Mutating a nanobody against an XRE family transcriptional regulator

The target was an XRE family transcriptional regulator from Actinomycetes, with the sequence: MTNHPAVEQVASEVRAAMARKRKTANDLASVLKMSPHTAGSRLNAKVPFNVVEIDVIARWLDVDPATLLPSMQALAPSSPAGAA

The starting nanobody, numbered sequentially rather than by an antibody scheme, was: QVQLVESGGGLVQPGGSLRLSCAASGFTLSDYLASWVRQAPGEGFEWVSSIFPSGRTADGDSAKGRFTTSRDDAKNTLYLQMSNLQPEDTGVYYCATIDGNGNVVQFQSWGQGTQVTVSS

Predicted starting complex, target first:
Amino acid sequence: MTNHPAVEQVASEVRAAMARKRKTANDLASVLKMSPHTAGSRLNAKVPFNVVEIDVIARWLDVDPATLLPSMQALAPSSPAGAA
Amino acid sequence: QVQLVESGGGLVQPGGSLRLSCAASGFTLSDYLASWVRQAPGEGFEWVSSIFPSGRTADGDSAKGRFTTSRDDAKNTLYLQMSNLQPEDTGVYYCATIDGNGNVVQFQSWGQGTQVTVSS
């Protein structure tokens, strides 16, 4: 059982943005400087995108990075780290 | 050793302004997604705003038009400039980060928080 709703949500938004700009998985692989296999794993939500990848993708596609991260509120956990 | 230390909180009247700081040590803040998150008494956490490594910002609904998030790379410090503060802004304000190579699924590091109280 796999439960990664944020991972799929991000991947879905990236795929949608790429489709509107007629970009392919090979284009993504090129801009992120990774293999097509590695890029495909992110697009299919097998591996989450990291922060830098989202930042680069947003610039590449000329979109607000917040639109690729629809659940920023969901990243807030139920409790913070302990005292410093 | 990685640390995040918030400061600048205090008591302010409605309509007032306050600038919060989050000093980071042990890592380069501009390599991270850096965020402000707050918690009102008896409530859950609310995302306020974030700044990406590129310097682009994303604001939650509570911050739009009133709060500005910025980062001073020379001082390795995240800032939150709050204006037109209201009683509902009362709470503990935390900075929280995700490494640039970290997955965008949860915040990895948190500061201890700084108290903001808006009261007449």

All structures and changes in binding described here were computed predictions, not laboratory measurements.

In the first round, R56K in CDR2 scored level with the starting design, which remained the reference. The binder's Arg56 had formed a salt bridge with target Asp55 and rested against Ala58, Pro65 and the similarly charged Arg59. Lysine kept only the Pro65 contact, suggesting that the salt bridge brought little net benefit so close to a positive charge.

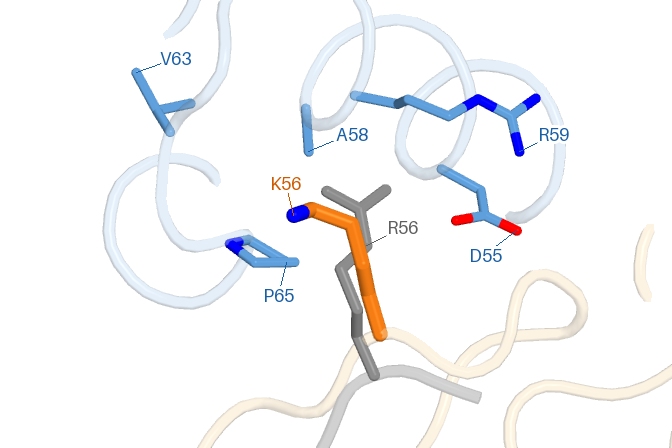
R56K, with the old side chain in gray, the new one in orange, and target residues including Asp55, Arg59 and Pro65 in blue. Here and below, any dashes link polar atoms that lie close in one sampled model; a bond that most other predictions lack is treated as absent in the text.

The CDR3 mutation D99T left predicted binding essentially unchanged and was not kept. Aspartate and threonine both only grazed target Val51. Elsewhere, the binder's Val104 reached target Val10, while its Trp47 lost a backbone hydrogen bond to target Gln73.

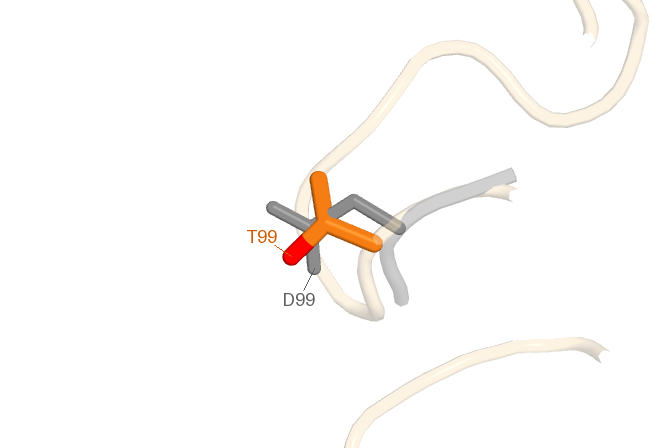
D99T, with no target residue near enough to be drawn.

N103S, also in CDR3, scored above the reference and replaced it. Serine lay against target Pro48 just as asparagine had. The gain may therefore have been indirect, since the binder's Arg56 acquired a hydrogen bond to the backbone of target Ala58, and its Val105 met target Val7.

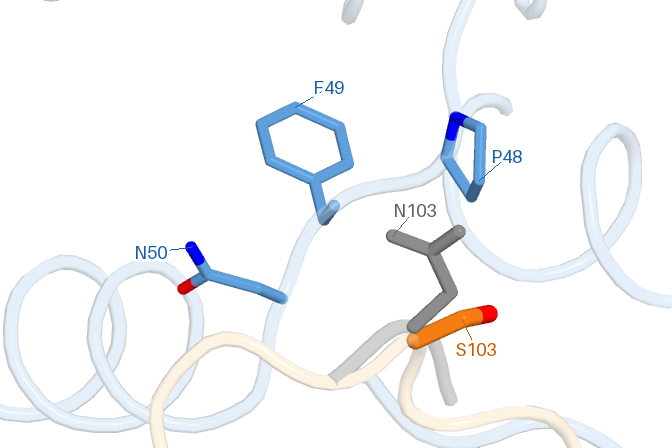
N103S beside target Pro48, Phe49 and Asn50.

With L33S in CDR1, predicted binding was far weaker, and leucine was retained. Serine still touched target Val51, but that residue lost its contact with the binder's Pro53 and its backbone hydrogen bond to the binder's Gly100. Leucine's nonpolar bulk probably helped organize the loops around Val51 in a way that a small polar side chain could not.

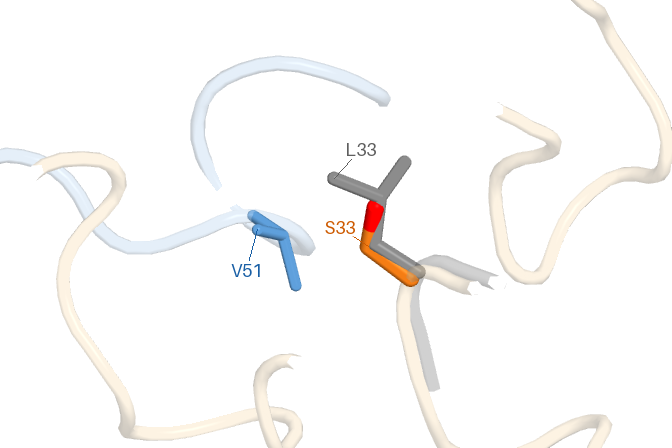
L33S beside target Val51.

The next round tested F107Y in CDR3, which scored about the same as the reference and was set aside. The ring exchanged a contact with target Ala76 for one with Leu75, and the binder's Val104 also gained target Leu75 while losing Ile54. The added hydroxyl found no hydrogen-bonding partner on the target.

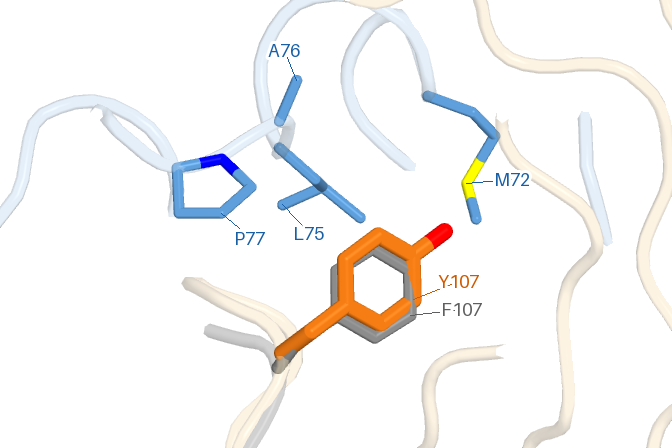
F107Y among target Met72, Leu75, Ala76 and Pro77.

N101A in CDR3 was expected to leave affinity much as it was, so the reference stood. Both residues merely brushed target Asn50, which suggested that the asparagine's amide contributed little.

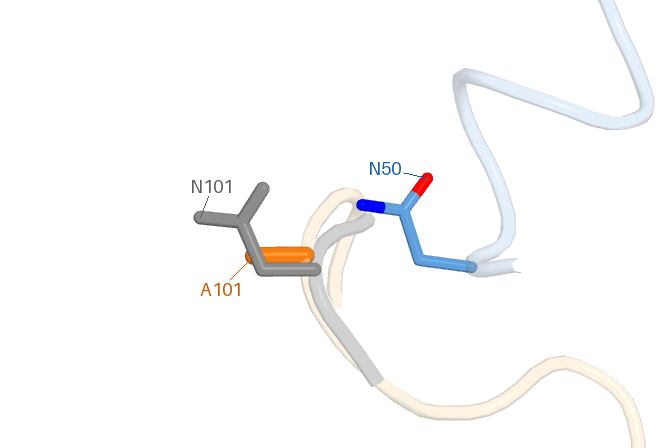
N101A beside target Asn50.

F52Y in CDR2 scored below the reference and was discarded. The binder's Phe52 had sat against target Ile54, Asp55, Pro65 and Leu69; tyrosine gave up Leu69 and reached Val51. The binder also lost its framework contacts with target Pro80 and its hydrogen bond to target Ala58. A hydroxyl is costly to bury without a partner, and may have been a poor match for this largely nonpolar patch.

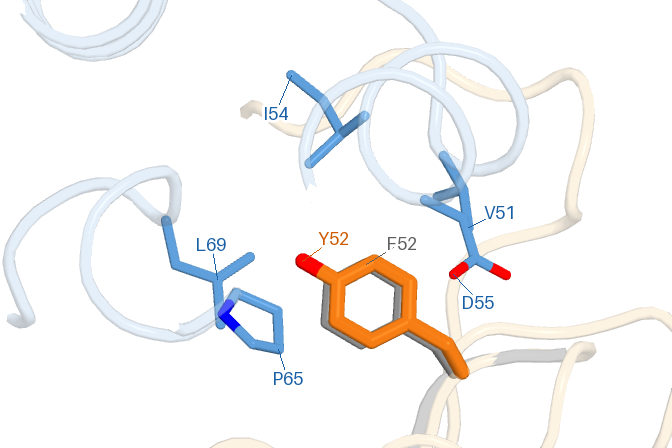
F52Y among target Val51, Ile54, Asp55, Pro65 and Leu69.

The CDR2 mutation S54N was expected to reduce affinity and was not adopted. The binder's Ser54 had hydrogen bonded to target Asp55 through both backbone and side chain while touching Arg59. Asparagine still bonded to Asp55 but lost the backbone interaction and the Arg59 contact, and the binder's Arg56 withdrew from target Ala58. The longer side chain probably kept the loop from sitting as close to the helix.

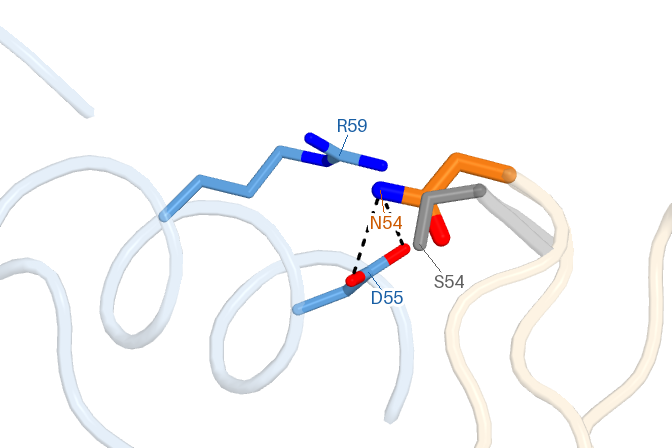
S54N beside target Asp55 and Arg59.

For V105I in CDR3, predicted binding was stronger, and the mutation joined N103S in the reference. Isoleucine contacted the same target residues as valine, namely His4, Ala6 and Val7. Its extra carbon may have filled the space more snugly, although the contacts alone did not explain the gain.

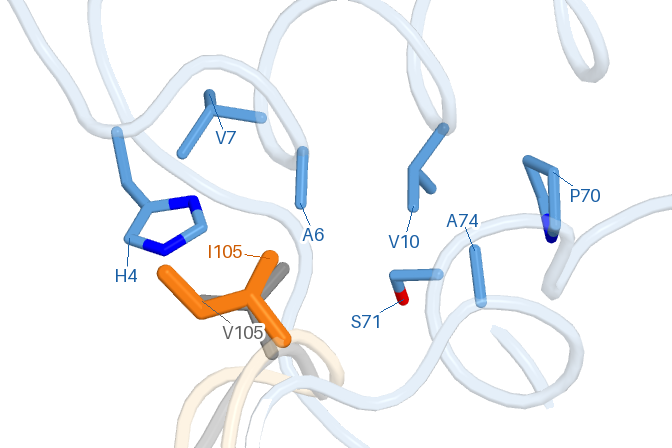
V105I with target residues including His4, Ala6 and Val7.

R56Y scored below this reference and was dropped. By this stage, the binder's Arg56 was hydrogen bonded to the backbone of target Ala58 and Val63 and lay along Ala58, Arg59 and Pro65. Tyrosine kept Pro65 and traded the rest for packing and a hydrogen bond with target Asp64. Despite that new bond, the rigid ring may have fitted the site poorly.

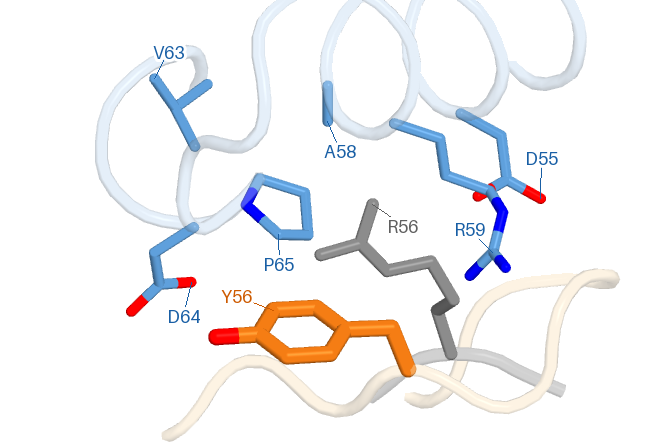
R56Y with target residues including Ala58, Arg59, Asp64 and Pro65.

At the same position, R56L was expected to enhance affinity and was carried forward. Leucine gave up arginine's hydrogen bonds and touched only target Pro65, while the binder's Ser54 gained a hydrogen bond to target Arg59. Lysine had made the same Pro65 contact without benefit, and uncharged tyrosine had fared worse than arginine. The advantage therefore probably lay in combining compact nonpolar packing with the removal of a positive charge near target Arg59.

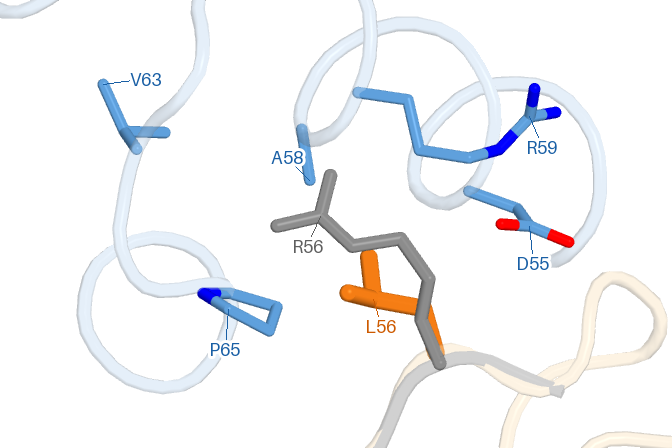
R56L with target residues including Asp55, Arg59 and Pro65.

L56G then gave weaker predicted binding, so leucine stayed. Glycine lost the contact with target Pro65 and formed no lasting replacement. Removing the charge was apparently not enough without a side chain to cover the proline, and glycine may also have loosened the loop.

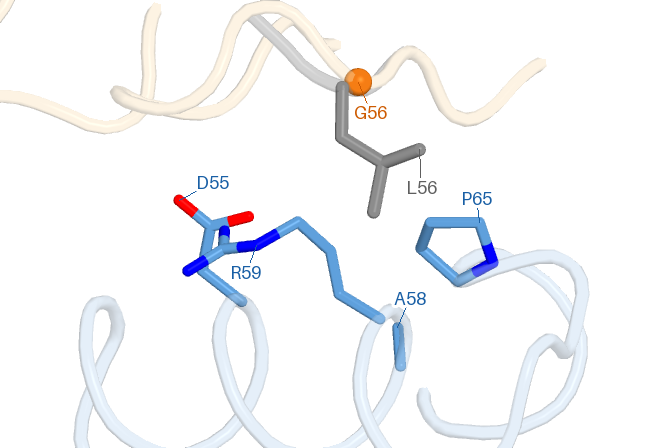
L56G near target Asp55, Ala58, Arg59 and Pro65.

In the following round, P53V in CDR2 scored below the reference and was rejected. Proline had rested on target Val51, whereas valine only skimmed Asp55. As both are nonpolar, the shape of the proline ring or its restraint of the backbone was probably what mattered.

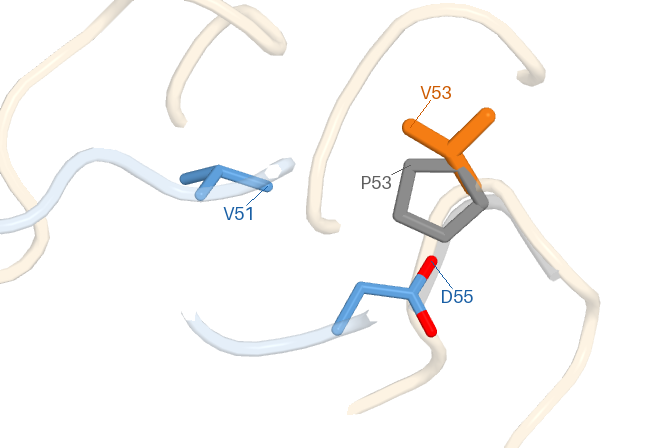
P53V near target Val51 and Asp55.

D59E in CDR2 made no appreciable difference to predicted binding and was not retained. Either acid made only marginal contact with target Ala66, so the extra length seemed to reach nothing useful.

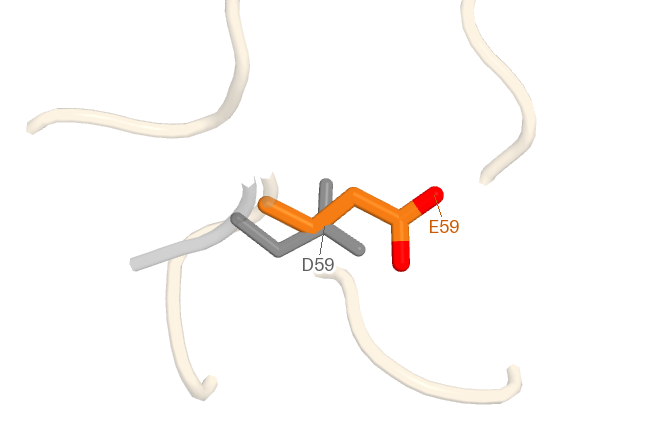
D59E, with no target residue close enough to appear.

F107L scored on a par with the reference, which kept its phenylalanine. The ring had contacted target Met72 and Leu75, and leucine held only Met72. Together with the tyrosine result, this suggested that the position tolerated different bulky side chains and did not require an aromatic one.

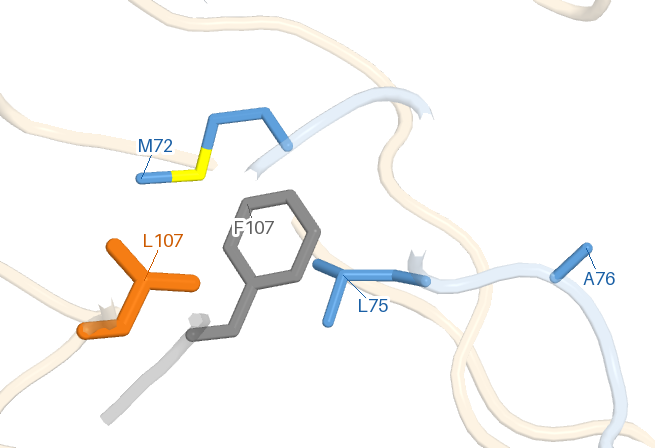
F107L near target Met72, Leu75 and Ala76.

With N101G, predicted binding was stronger, and this design became the reference. Glycine, like asparagine, scarcely met target Asn50, but the nanobody settled into a different position. Its Glu46 reached target Pro77 in place of its Phe45, and its Val104 gained target Met72, while its Phe52 and Tyr94 left target Pro65 and Pro80, respectively. Because alanine had been neutral in an earlier reference, glycine's backbone freedom was a likelier cause than removal of the amide.

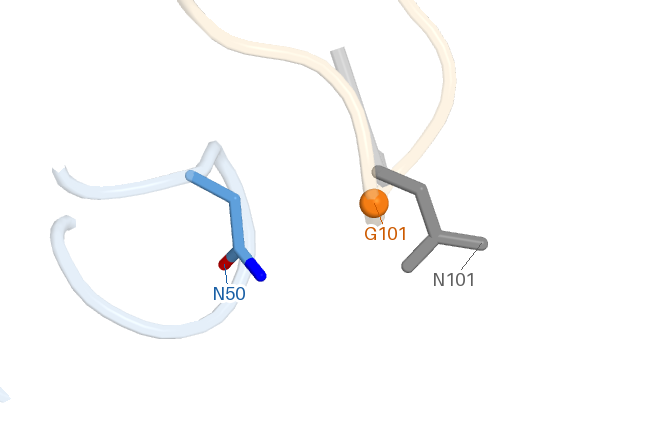
N101G beside target Asn50.

The adjacent mutation G100Y was expected to reduce affinity and was not kept. The binder's Gly100 had formed main-chain hydrogen bonds with the backbone of target Val51 and Val52. Tyrosine replaced these with packing against Val51 and Ile54, the nanobody shifted, and its Ile98 lost target Val51. A side chain here probably prevented the close approach that the backbone bonds required.

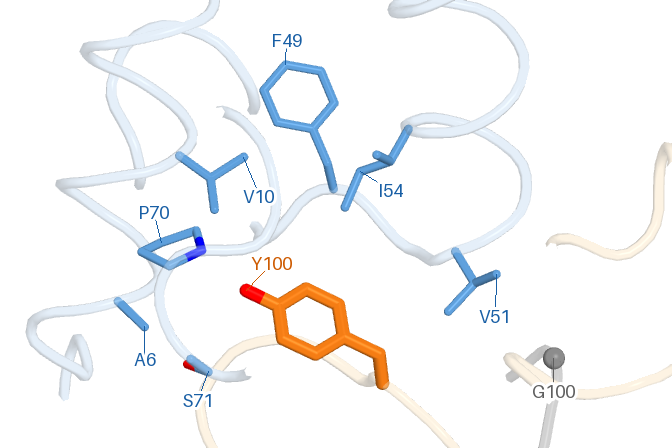
G100Y, with the old binder laid onto the new pose, near target residues including Phe49, Val51 and Ile54.

G100M scored far below the reference, and glycine again remained. Methionine touched target Asn50, Val51, Ile54 and Pro70, but the backbone hydrogen bonds disappeared, and in the displaced complex the binder's Trp47 lost target Ala66 and Leu69. New packing apparently could not make up for the lost backbone pairing, although the contacts did not establish why methionine cost more than tyrosine.

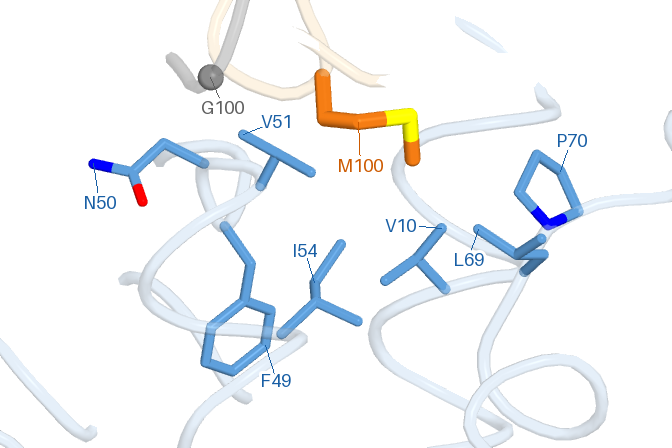
G100M, with the old binder laid onto the new pose, near target residues including Asn50, Val51, Ile54 and Pro70.

The best design overall combined R56L, N101G, N103S and V105I. It scored far above the starting nanobody, and its interface was predicted with confidence. Its sequence was: QVQLVESGGGLVQPGGSLRLSCAASGFTLSDYLASWVRQAPGEGFEWVSSIFPSGLTADGDSAKGRFTTSRDDAKNTLYLQMSNLQPEDTGVYYCATIDGGGSVIQFQSWGQGTQVTVSS

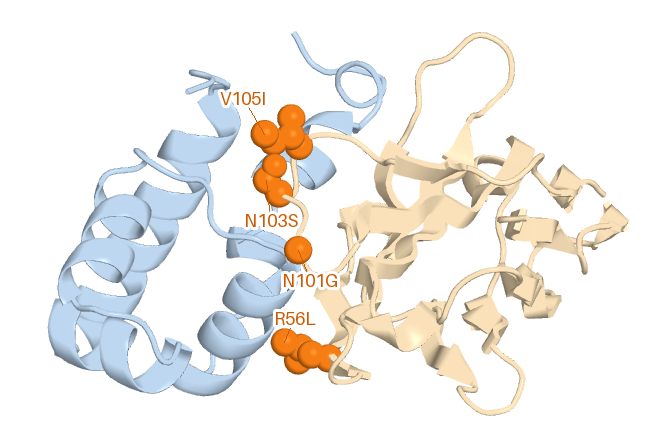
The final complex, with the target in pale blue, the binder in pale orange, and the side chains that differ from the start as orange spheres.

Taken together, the predictions favored a binder built around target Val51 and the neighboring helical surface. The binder's Leu33, Pro53, Ile98 and Val104 surrounded that valine with nonpolar side chains, while its Gly100 and Gly102 hydrogen bonded to the target backbone. In CDR2, the preferred residues were phenylalanine at 52 against target Ile54 and Leu69, a small serine at 54 bonding to target Asp55 and Arg59, and an uncharged leucine at 56 on target Pro65. In CDR3, they were glycine at 101, serine at 103, and isoleucine at 105 near the target's N terminus. The framework's Trp47 lay across the target from Ala66 to Leu75, but was never mutated.

Binder positions 59, 99 and 107 tolerated the substitutions tried without gaining from them. The predictions disfavored adding polarity at 33 or 52, replacing the proline at 53 with valine, lengthening the side chain at 54, and placing tyrosine or glycine at 56. They also disfavored a bulky residue at 100, where added packing came at the expense of backbone hydrogen bonds.